# Design review: a nanobody against a Coriobacteriia helix-turn-helix protein

The starting design was a 120-residue nanobody that lay across the helices and adjoining loops of its target, a helix-turn-helix protein (possibly a single domain) from Coriobacteriia. All structures here were computed, so every binding effect is a prediction rather than a measurement.

Target sequence: MAHGRTVDHIDLIAARMEQARFERGIPVAELARRVGVDRKRLGRILNGERAMRADEFVRLCEELKLGLERFDPIRNAASRVIG

Starting design: QVQLVESGGGLVQPGGSLRLSCAASGFTFSSYRMTWVRQAPGKGPEWIAVIYSSGYEYRTDSTKGRFTISRDNAKNTLYLQMTSLKPEDTALYYCAKPNYDPSGSPYDYRGPGTQVTVSS

Modelled complex:
């Protein structure tokens, strides 16, 4: 992949989670409370600063109603909009 | 004190182009993902695009690649380049910064917005 267009898994996951959070109308602090994640840590995760733990990922997907297909990280993520 | 001020809106004919700007202050702009959102009359807000400090961009399918998000961290400014504008793009456009503050309002910070009207 080109250097300026390399997709970071952290950024891809954060963007998908953020879109889902926005579409469901859930404030970050409330999402953190619902999934039992420290709100500062969740903020860093959603800002692409930190990778989430596997257990956090599962709980976030459950709360945001996301299947794994929403996180296909390879090639042209924009052409694979899952909604 | 977070402030976001959008500009660059206006009346434009279908097929036209506009470049929106969002001037940011009161926080470390380069440290946050920044988002463009639009709200048409009588509708809820529609998330359009996000850009991360890494440069990663993600755009909703509704604009079908006609909109490009960008940022200039040295100028604390977020941009939205819009092309091939359609009447359905008529909306108030505003930028948003995530709010991770445990106190105060739980909502994301936003500016007052800039009106884009696409009409012949």
């Amino acid at each position: 992949m080109a250097h300026g267009r390399t997709v970071d898994h952290i950024d891809l996951i954060a963007a998908r989670m953020e879109q889902a959070r926005f579409e469901r109308g859930i404030p970050v602090a409330e999402l953190a409370r619902r999934v039992g994640v420290d709100r500062k840590r969740l903020g860093r995760i959603l800002n692409g600063e930190r990778a989430m733990r596997a257990d956090e990922f599962v709980r976030l997907c459950e709360e945001l109603k996301l299947g794994l297909e929403r996180f296909d990280p390879i090639r042209n993520a924009a052409s694979r909009v899952i909604g | 004190q977070v402030q976001l001020v959008e500009s660059g809106g206006g009346l434009v004919q279908p097929g036209g182009s506009l470049r929106l700007s969002c001037a940011a202050s009161g926080f470390t702009f380069s440290s946050y993902r920044m988002t463009w959102v639009r709200q048409a009359p009588g509708k809820g807000p529609e998330w359009i695009a996000v850009i991360y400090s890494s440069g990663y961009e993600y755009r909703t399918d509704s604009t079908k690649g006609r909109f490009t998000i960008s940022r200039d961290n040295a100028k604390n400014t977020l941009y939205l380049q819009m092309t091939s504008l359609k009447p359905e793009d008529t909306a108030l456009y505003y930028c948003a910064k995530p709010n991770y503050d445990p106190s105060g309002s739980p909502y994301d910070y936003r500016g007052p917005g800039t009106q884009v009207t696409v009409s012949s």

Numbering runs sequentially along each chain, without an antibody scheme. In CDR1, Arg33 formed a salt bridge with target Glu18 but sat near the like-charged target Arg21. The CDR2 tyrosines lined the target helix from Asp11 to Gln19, and framework residues Val37, Pro45 and Trp47 surrounded target Phe22. CDR3 reached target Pro27, Val28 and Arg39.

Each step changed the best binder so far, called the reference, and only improvements were carried forward.

## Step 1: p.Tyr52Val and p.Pro102Leu

Tyr52 in CDR2 lay against target Ala15, Asn47 and Gly48 and hydrogen-bonded to the target backbone, while Pro102 in CDR3 met target Arg39. The variant was predicted to bind about as well. The pose shifted and both replacements only grazed the target; new packing between Arg33 and target Asn47 may have compensated.

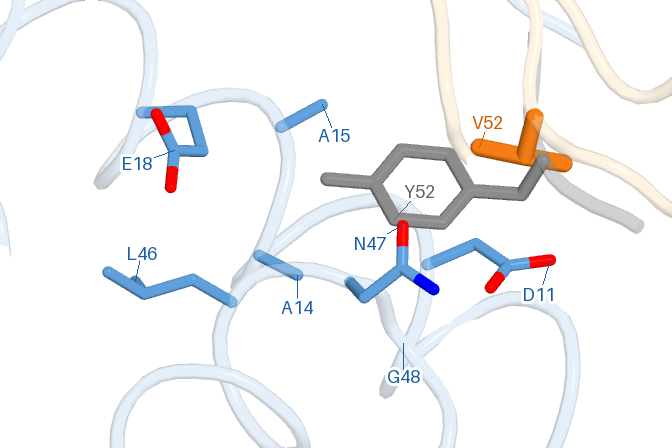
Change p.Tyr52Val, old side chain gray and new orange, with target Asp11, Ala15 and Asn47 in blue. Throughout, dashed lines are the polar contacts of just the one model drawn; a bond that most other predictions lack is treated as absent in the text.

## Step 2: p.Ser103Tyr

Ser103 in CDR3 had no lasting target contact. Against the reference, tyrosine tied on predicted binding. Its ring only brushed target Arg39, probably burying too little surface to matter.

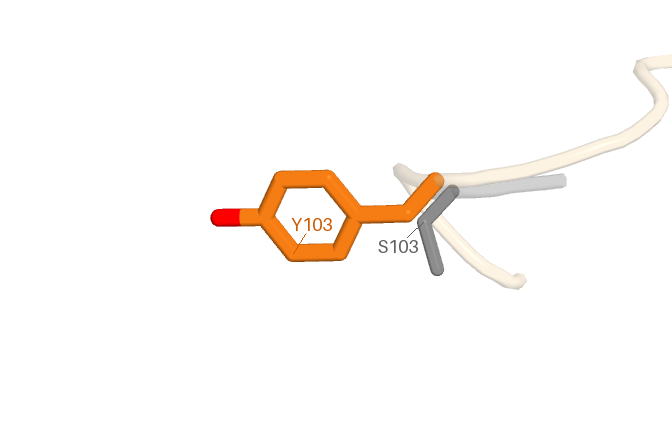
Change p.Ser103Tyr, with no target residue near enough to draw.

## Step 3: p.Ser31Leu and p.Tyr52Lys

Ser31 in CDR1 made a backbone hydrogen bond to target Asn47, which Tyr52 also touched. The variant was expected to bind as well as the reference. In a shifted pose, Leu31 lost contact, while Lys52 formed a salt bridge with target Asp11 that perhaps offset the missing ring.

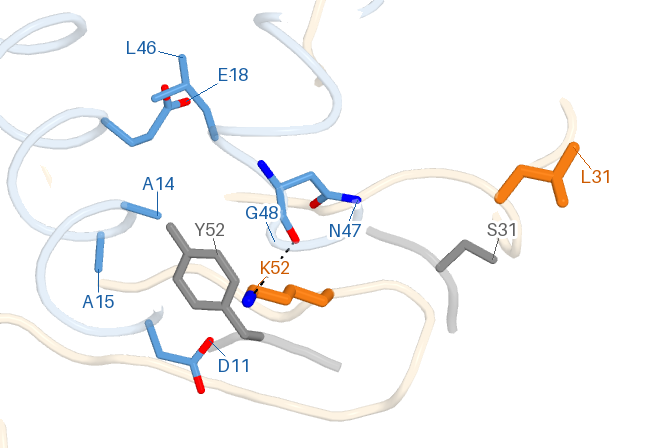
Changes p.Ser31Leu and p.Tyr52Lys, with target Asp11 and Asn47.

## Step 4: p.Tyr52Pro

Here proline replaced Tyr52, which had bonded to the backbone of target Ala15 and Leu46. Predicted binding was essentially unaffected. The binder shifted, Pro52 made no stable contact, and Arg33 left both target Glu18 and Arg21. Lost attraction and relieved repulsion may have partly cancelled.

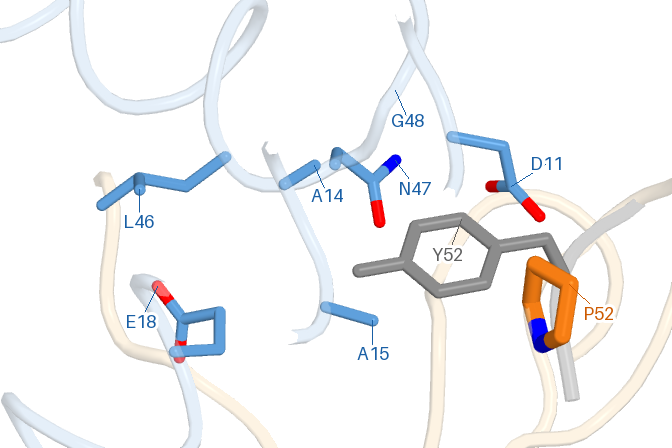
Change p.Tyr52Pro, with target Ala15, Glu18 and Leu46.

## Step 5: p.Tyr52Arg and p.Pro102Asp

Charged residues replaced Tyr52, beside target Ala15, and Pro102, beside target Arg39. The computed result was no real change from the reference. The pose moved, and salt bridges joined Arg52 to target Asp11 and Asp102 to target Arg39. Such pairs may barely repay the cost of shedding water.

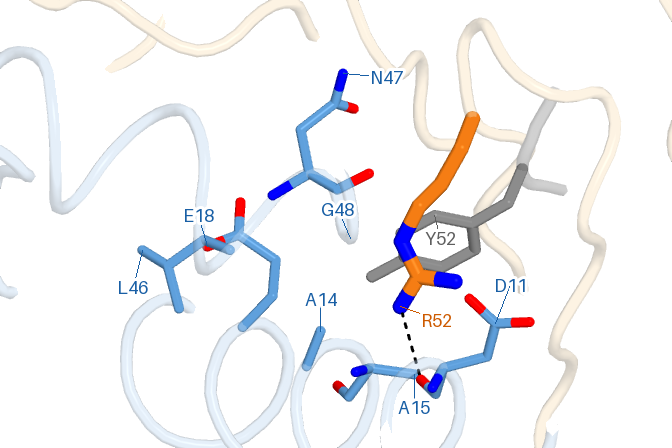
Change p.Tyr52Arg, with target Asp11 and Asn47.

## Step 6: p.Tyr107Phe

Tyr107 in CDR3 had no consistent target contact. The phenylalanine variant was predicted to bind better and became the reference. Phe107 settled against target Pro27, and Arg33 gained a hydrogen bond to target Asn47. Removing the hydroxyl probably let the ring fit against the nonpolar proline without burying a polar group.

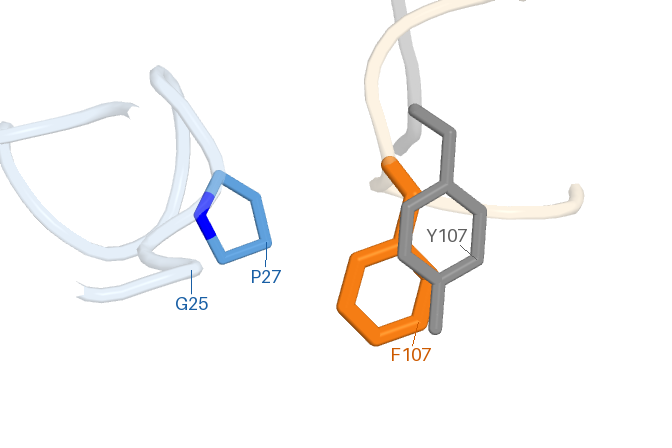
Change p.Tyr107Phe, with target Gly25 and Pro27.

## Step 7: p.Tyr100Arg and p.Asp108Gln

In CDR3, Tyr100 rested on target Val28 and Gly43, and Asp108 paired with target Arg21. Against the reference, the variant lost on predicted binding. Arg100 formed a salt bridge with target Glu49, while Gln108 only skimmed the surface. The new bridge apparently could not replace the aromatic packing and original charge pair together.

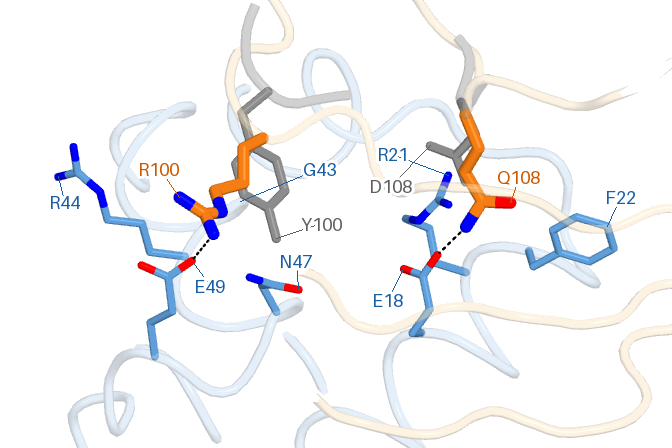
Changes p.Tyr100Arg and p.Asp108Gln, with target Arg21 and Glu49 and the old binder overlaid on the new pose.

## Step 8: p.Pro102Asp and p.Pro106Leu

These CDR3 prolines touched target Arg39 and Pro27, respectively. The variant was expected to match the reference. Asp102 made a backbone hydrogen bond to target Arg39 and Leu106 still covered target Pro27, suggesting an even exchange.

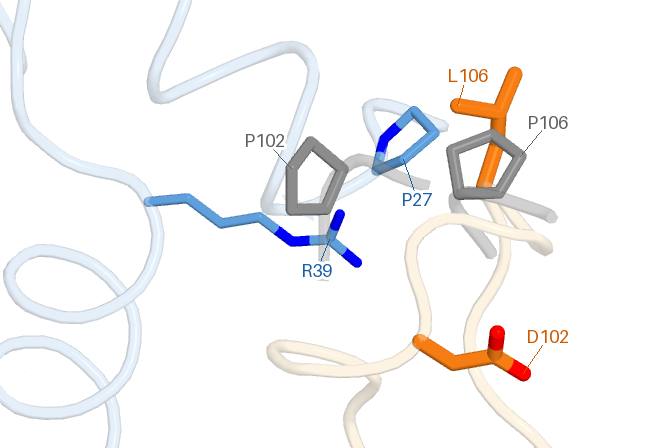
Changes p.Pro102Asp and p.Pro106Leu, with target Pro27 and Arg39.

## Step 9: p.Arg33Trp and p.Ser54Glu

Here Arg33 had engaged target Glu18, Leu46 and Asn47, while Ser54 in CDR2 had no regular partner. Predicted binding was greatly diminished. No reliable pose emerged, so crowding by tryptophan and repulsion between Glu54 and target Asp11 remained only conjectures.

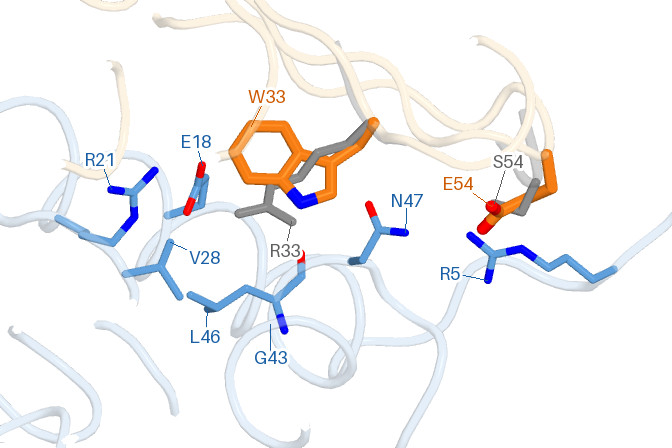
Changes p.Arg33Trp and p.Ser54Glu laid onto the earlier pose, with target Glu18, Leu46 and Asn47.

## Step 10: p.Tyr52Trp and p.Ser54Arg

Tyr52 spanned target Ala15 and the Leu46 to Gly48 stretch, while Ser54 was unengaged. The prediction was a large regression from the reference. In a shifted pose, Trp52 lay on target Asp11, Ala14 and Ala15, and Arg54 paired with that aspartate. Two larger neighbors may have displaced CDR2 despite these new contacts.

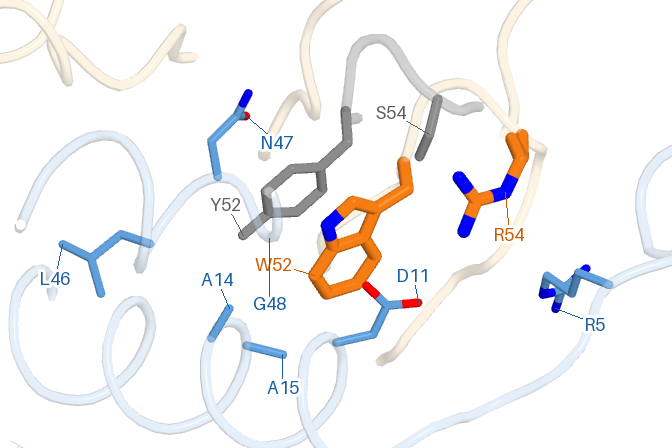
Changes p.Tyr52Trp and p.Ser54Arg, with target Asp11, Ala14 and Ala15.

## Step 11: p.Tyr52Asn and p.Tyr58Ile

Both CDR2 tyrosines touched target Ala15, and Tyr58 also met target Leu12 and Arg16. The variant was predicted to bind worse. The pose changed: Asn52 made only glancing contact, Ile58 met target Val7, Asp11 and Ala15, and Arg33 lost its salt bridge. Removing both rings probably left the helix poorly supported.

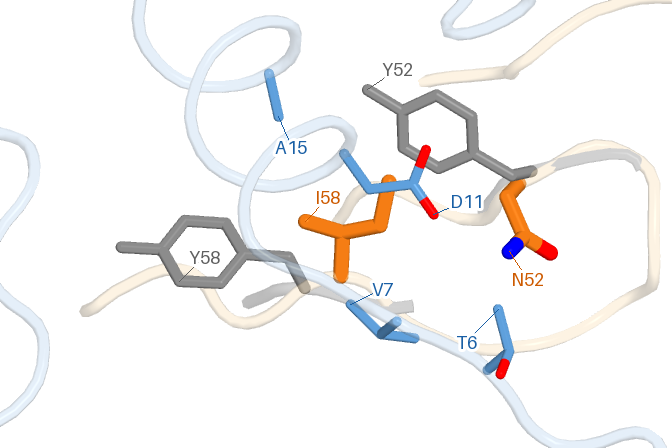
Changes p.Tyr52Asn and p.Tyr58Ile, with target Val7, Asp11 and Ala15 and the old binder overlaid on the new pose.

## Step 12: p.Arg33Asp and p.Tyr56Trp

Arg33 paired with target Glu18, and Tyr56 in CDR2 leaned on target Asp11. Against the reference, the variant lost heavily on predicted binding. It could not be placed reliably. Asp33 may have repelled target Glu18, though the bulkier Trp56 could also have contributed.

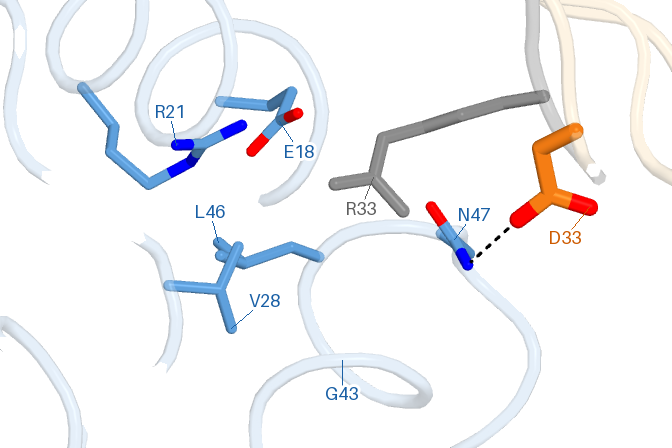
Change p.Arg33Asp, with target Glu18 and Arg21.

## Step 13: p.Arg33Ser and p.Pro102Asp

Arg33 contacted target Glu18, Leu46 and Asn47, and Pro102 touched target Arg39. The variant was expected to bind more tightly and became the reference. Ser33 kept only the backbone bond to target Asn47, and Asp102 grazed target Arg39. However, the binder resettled, adding hydrogen bonds from Tyr52 to the backbone of target Ala14 and from Ser54 to target Asp11. Less bulk and positive charge near target Arg21 may have helped, though neither change was tested alone.

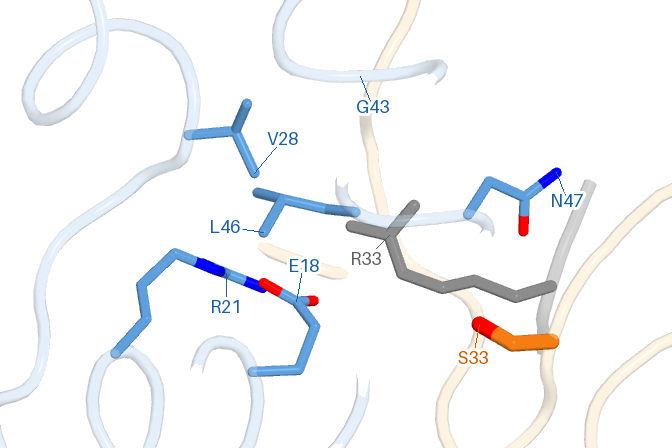
Change p.Arg33Ser, with target Glu18, Arg21 and Asn47.

## Step 14: p.Ser33Leu

Here leucine replaced Ser33, which held target Asn47 through a backbone bond. Modeled binding was about the same. Leu33 kept that bond and reached target Glu18, a gain perhaps cancelled by lost CDR2 hydrogen bonds to target Asp11 and Gln19.

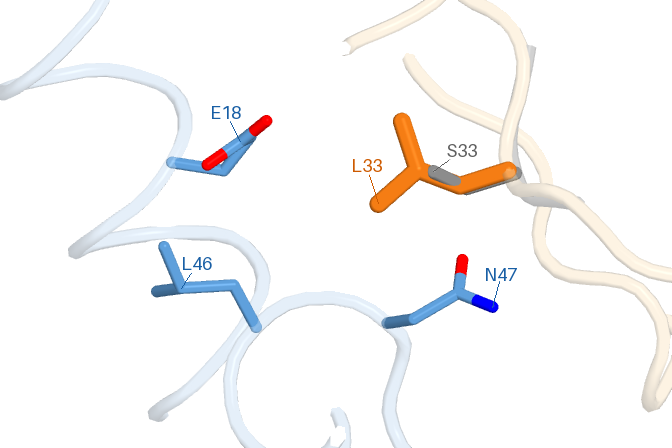
Change p.Ser33Leu, with target Glu18, Leu46 and Asn47.

## Step 15: p.Tyr56Phe and p.Asp101Gly

Tyr56 covered target Asp11 and Leu12, while Asp101 in CDR3 brushed target Arg39. The computed outcome was level with the reference. Both replacements kept those contacts, suggesting that neither the hydroxyl nor the carboxylate was essential.

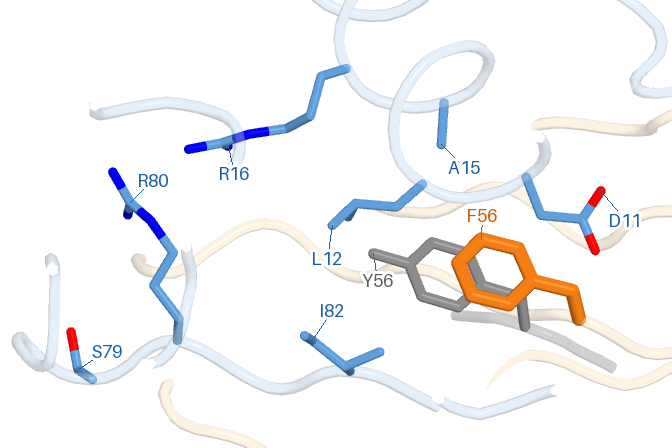
Change p.Tyr56Phe, with target Asp11 and Leu12.

## Step 16: p.Ser54Val and p.Tyr56Trp

Ser54 hydrogen-bonded to target Asp11, which Tyr56 also touched. The variant was predicted to bind worse. Val54 lost the bond, Trp56 spread onto target Val7 and Ala15, and the shifted pose cost Tyr52 its packing against target Ala14 and Ala15. The larger ring's contacts probably failed to repay those losses.

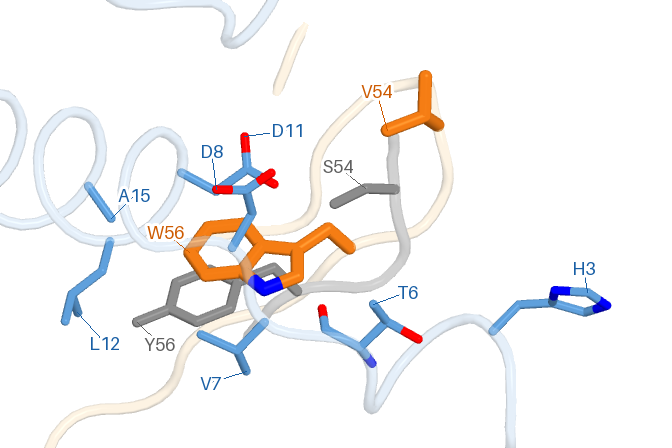
Changes p.Ser54Val and p.Tyr56Trp, with target Val7, Asp11 and Ala15.

## Step 17: p.Ser33Glu and p.Phe107Tyr

Ser33 bonded to target Asn47, and Phe107 rested on target Pro27. Against the reference, the pair lost on predicted binding. Glu33 pressed against the like-charged target Glu18, while Tyr107 scarcely reached target Pro27. Both repulsion and looser packing plausibly contributed.

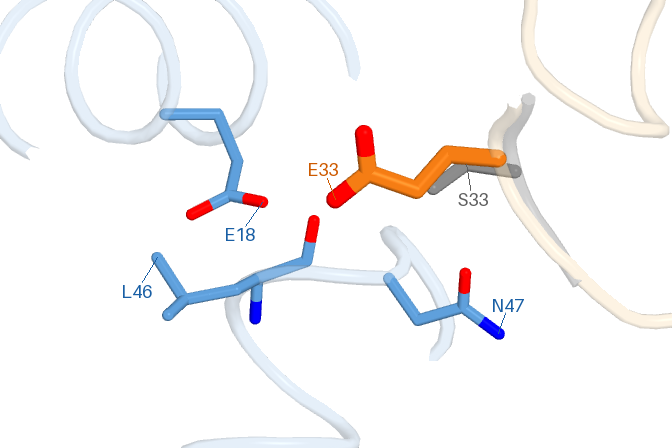
Change p.Ser33Glu, with target Glu18 and Asn47.

## Step 18: p.Asp101Gly and p.Asp102Pro

Both CDR3 aspartates made only faint contact with target Arg39. The variant was expected to bind more tightly and became the reference. Pro102 again lay against target Arg39, and Phe107 extended onto target Phe22 and Ile26, although Pro106 left target Pro27. Flexible glycine beside rigid proline may have reshaped the loop favorably.

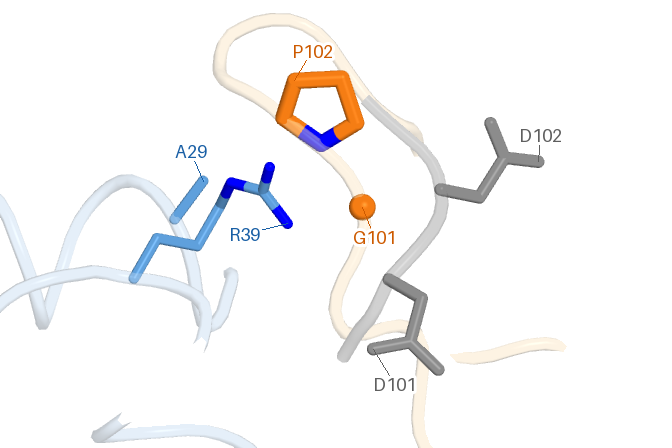
Changes p.Asp101Gly and p.Asp102Pro, with target Ala29 and Arg39 and the old binder overlaid on the new pose.

## The best design

The step 18 variant ranked highest, with far better predicted binding than the start and a confidently modeled interface. It carried p.Arg33Ser, p.Asp101Gly and p.Tyr107Phe, position 102 having returned to proline.

Final design: QVQLVESGGGLVQPGGSLRLSCAASGFTFSSYSMTWVRQAPGKGPEWIAVIYSSGYEYRTDSTKGRFTISRDNAKNTLYLQMTSLKPEDTALYYCAKPNYGPSGSPFDYRGPGTQVTVSS

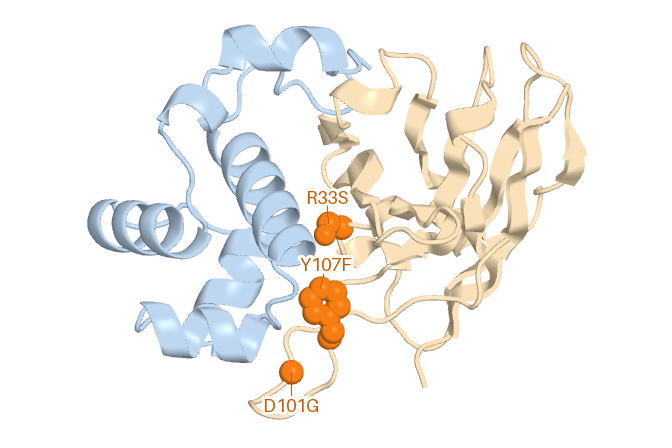
The final complex, target pale blue and binder pale orange, with side chains that differ from the start as orange spheres.

## What the predictions favored

The predictions favored nonpolar cover over target Phe22, Ile26 and Pro27. Phenylalanine at binder position 107 was the only improvement isolated by a single change; Val37, Pro45 and Trp47 shared target Phe22 but were never varied. Elsewhere in CDR3, the favored design combined Gly101 and Pro102 with aromatic Tyr100 on target Val28 and acidic Asp108 opposite target Arg21.

Along the target helix, the models favored a small hydrogen-bonding serine at binder position 54, tyrosine or phenylalanine at 56, and tyrosine at 58. Tyr52 made broad contact, although several replacements tied in the starting background. Position 33 did best uncharged, as serine or leucine.

The predictions argued against an acid at binder position 33, next to target Glu18, against tryptophan at 33, 52 or 56, and against removing Tyr52 and Tyr58 together. Each warning came from paired changes, so the individual penalties remained uncertain.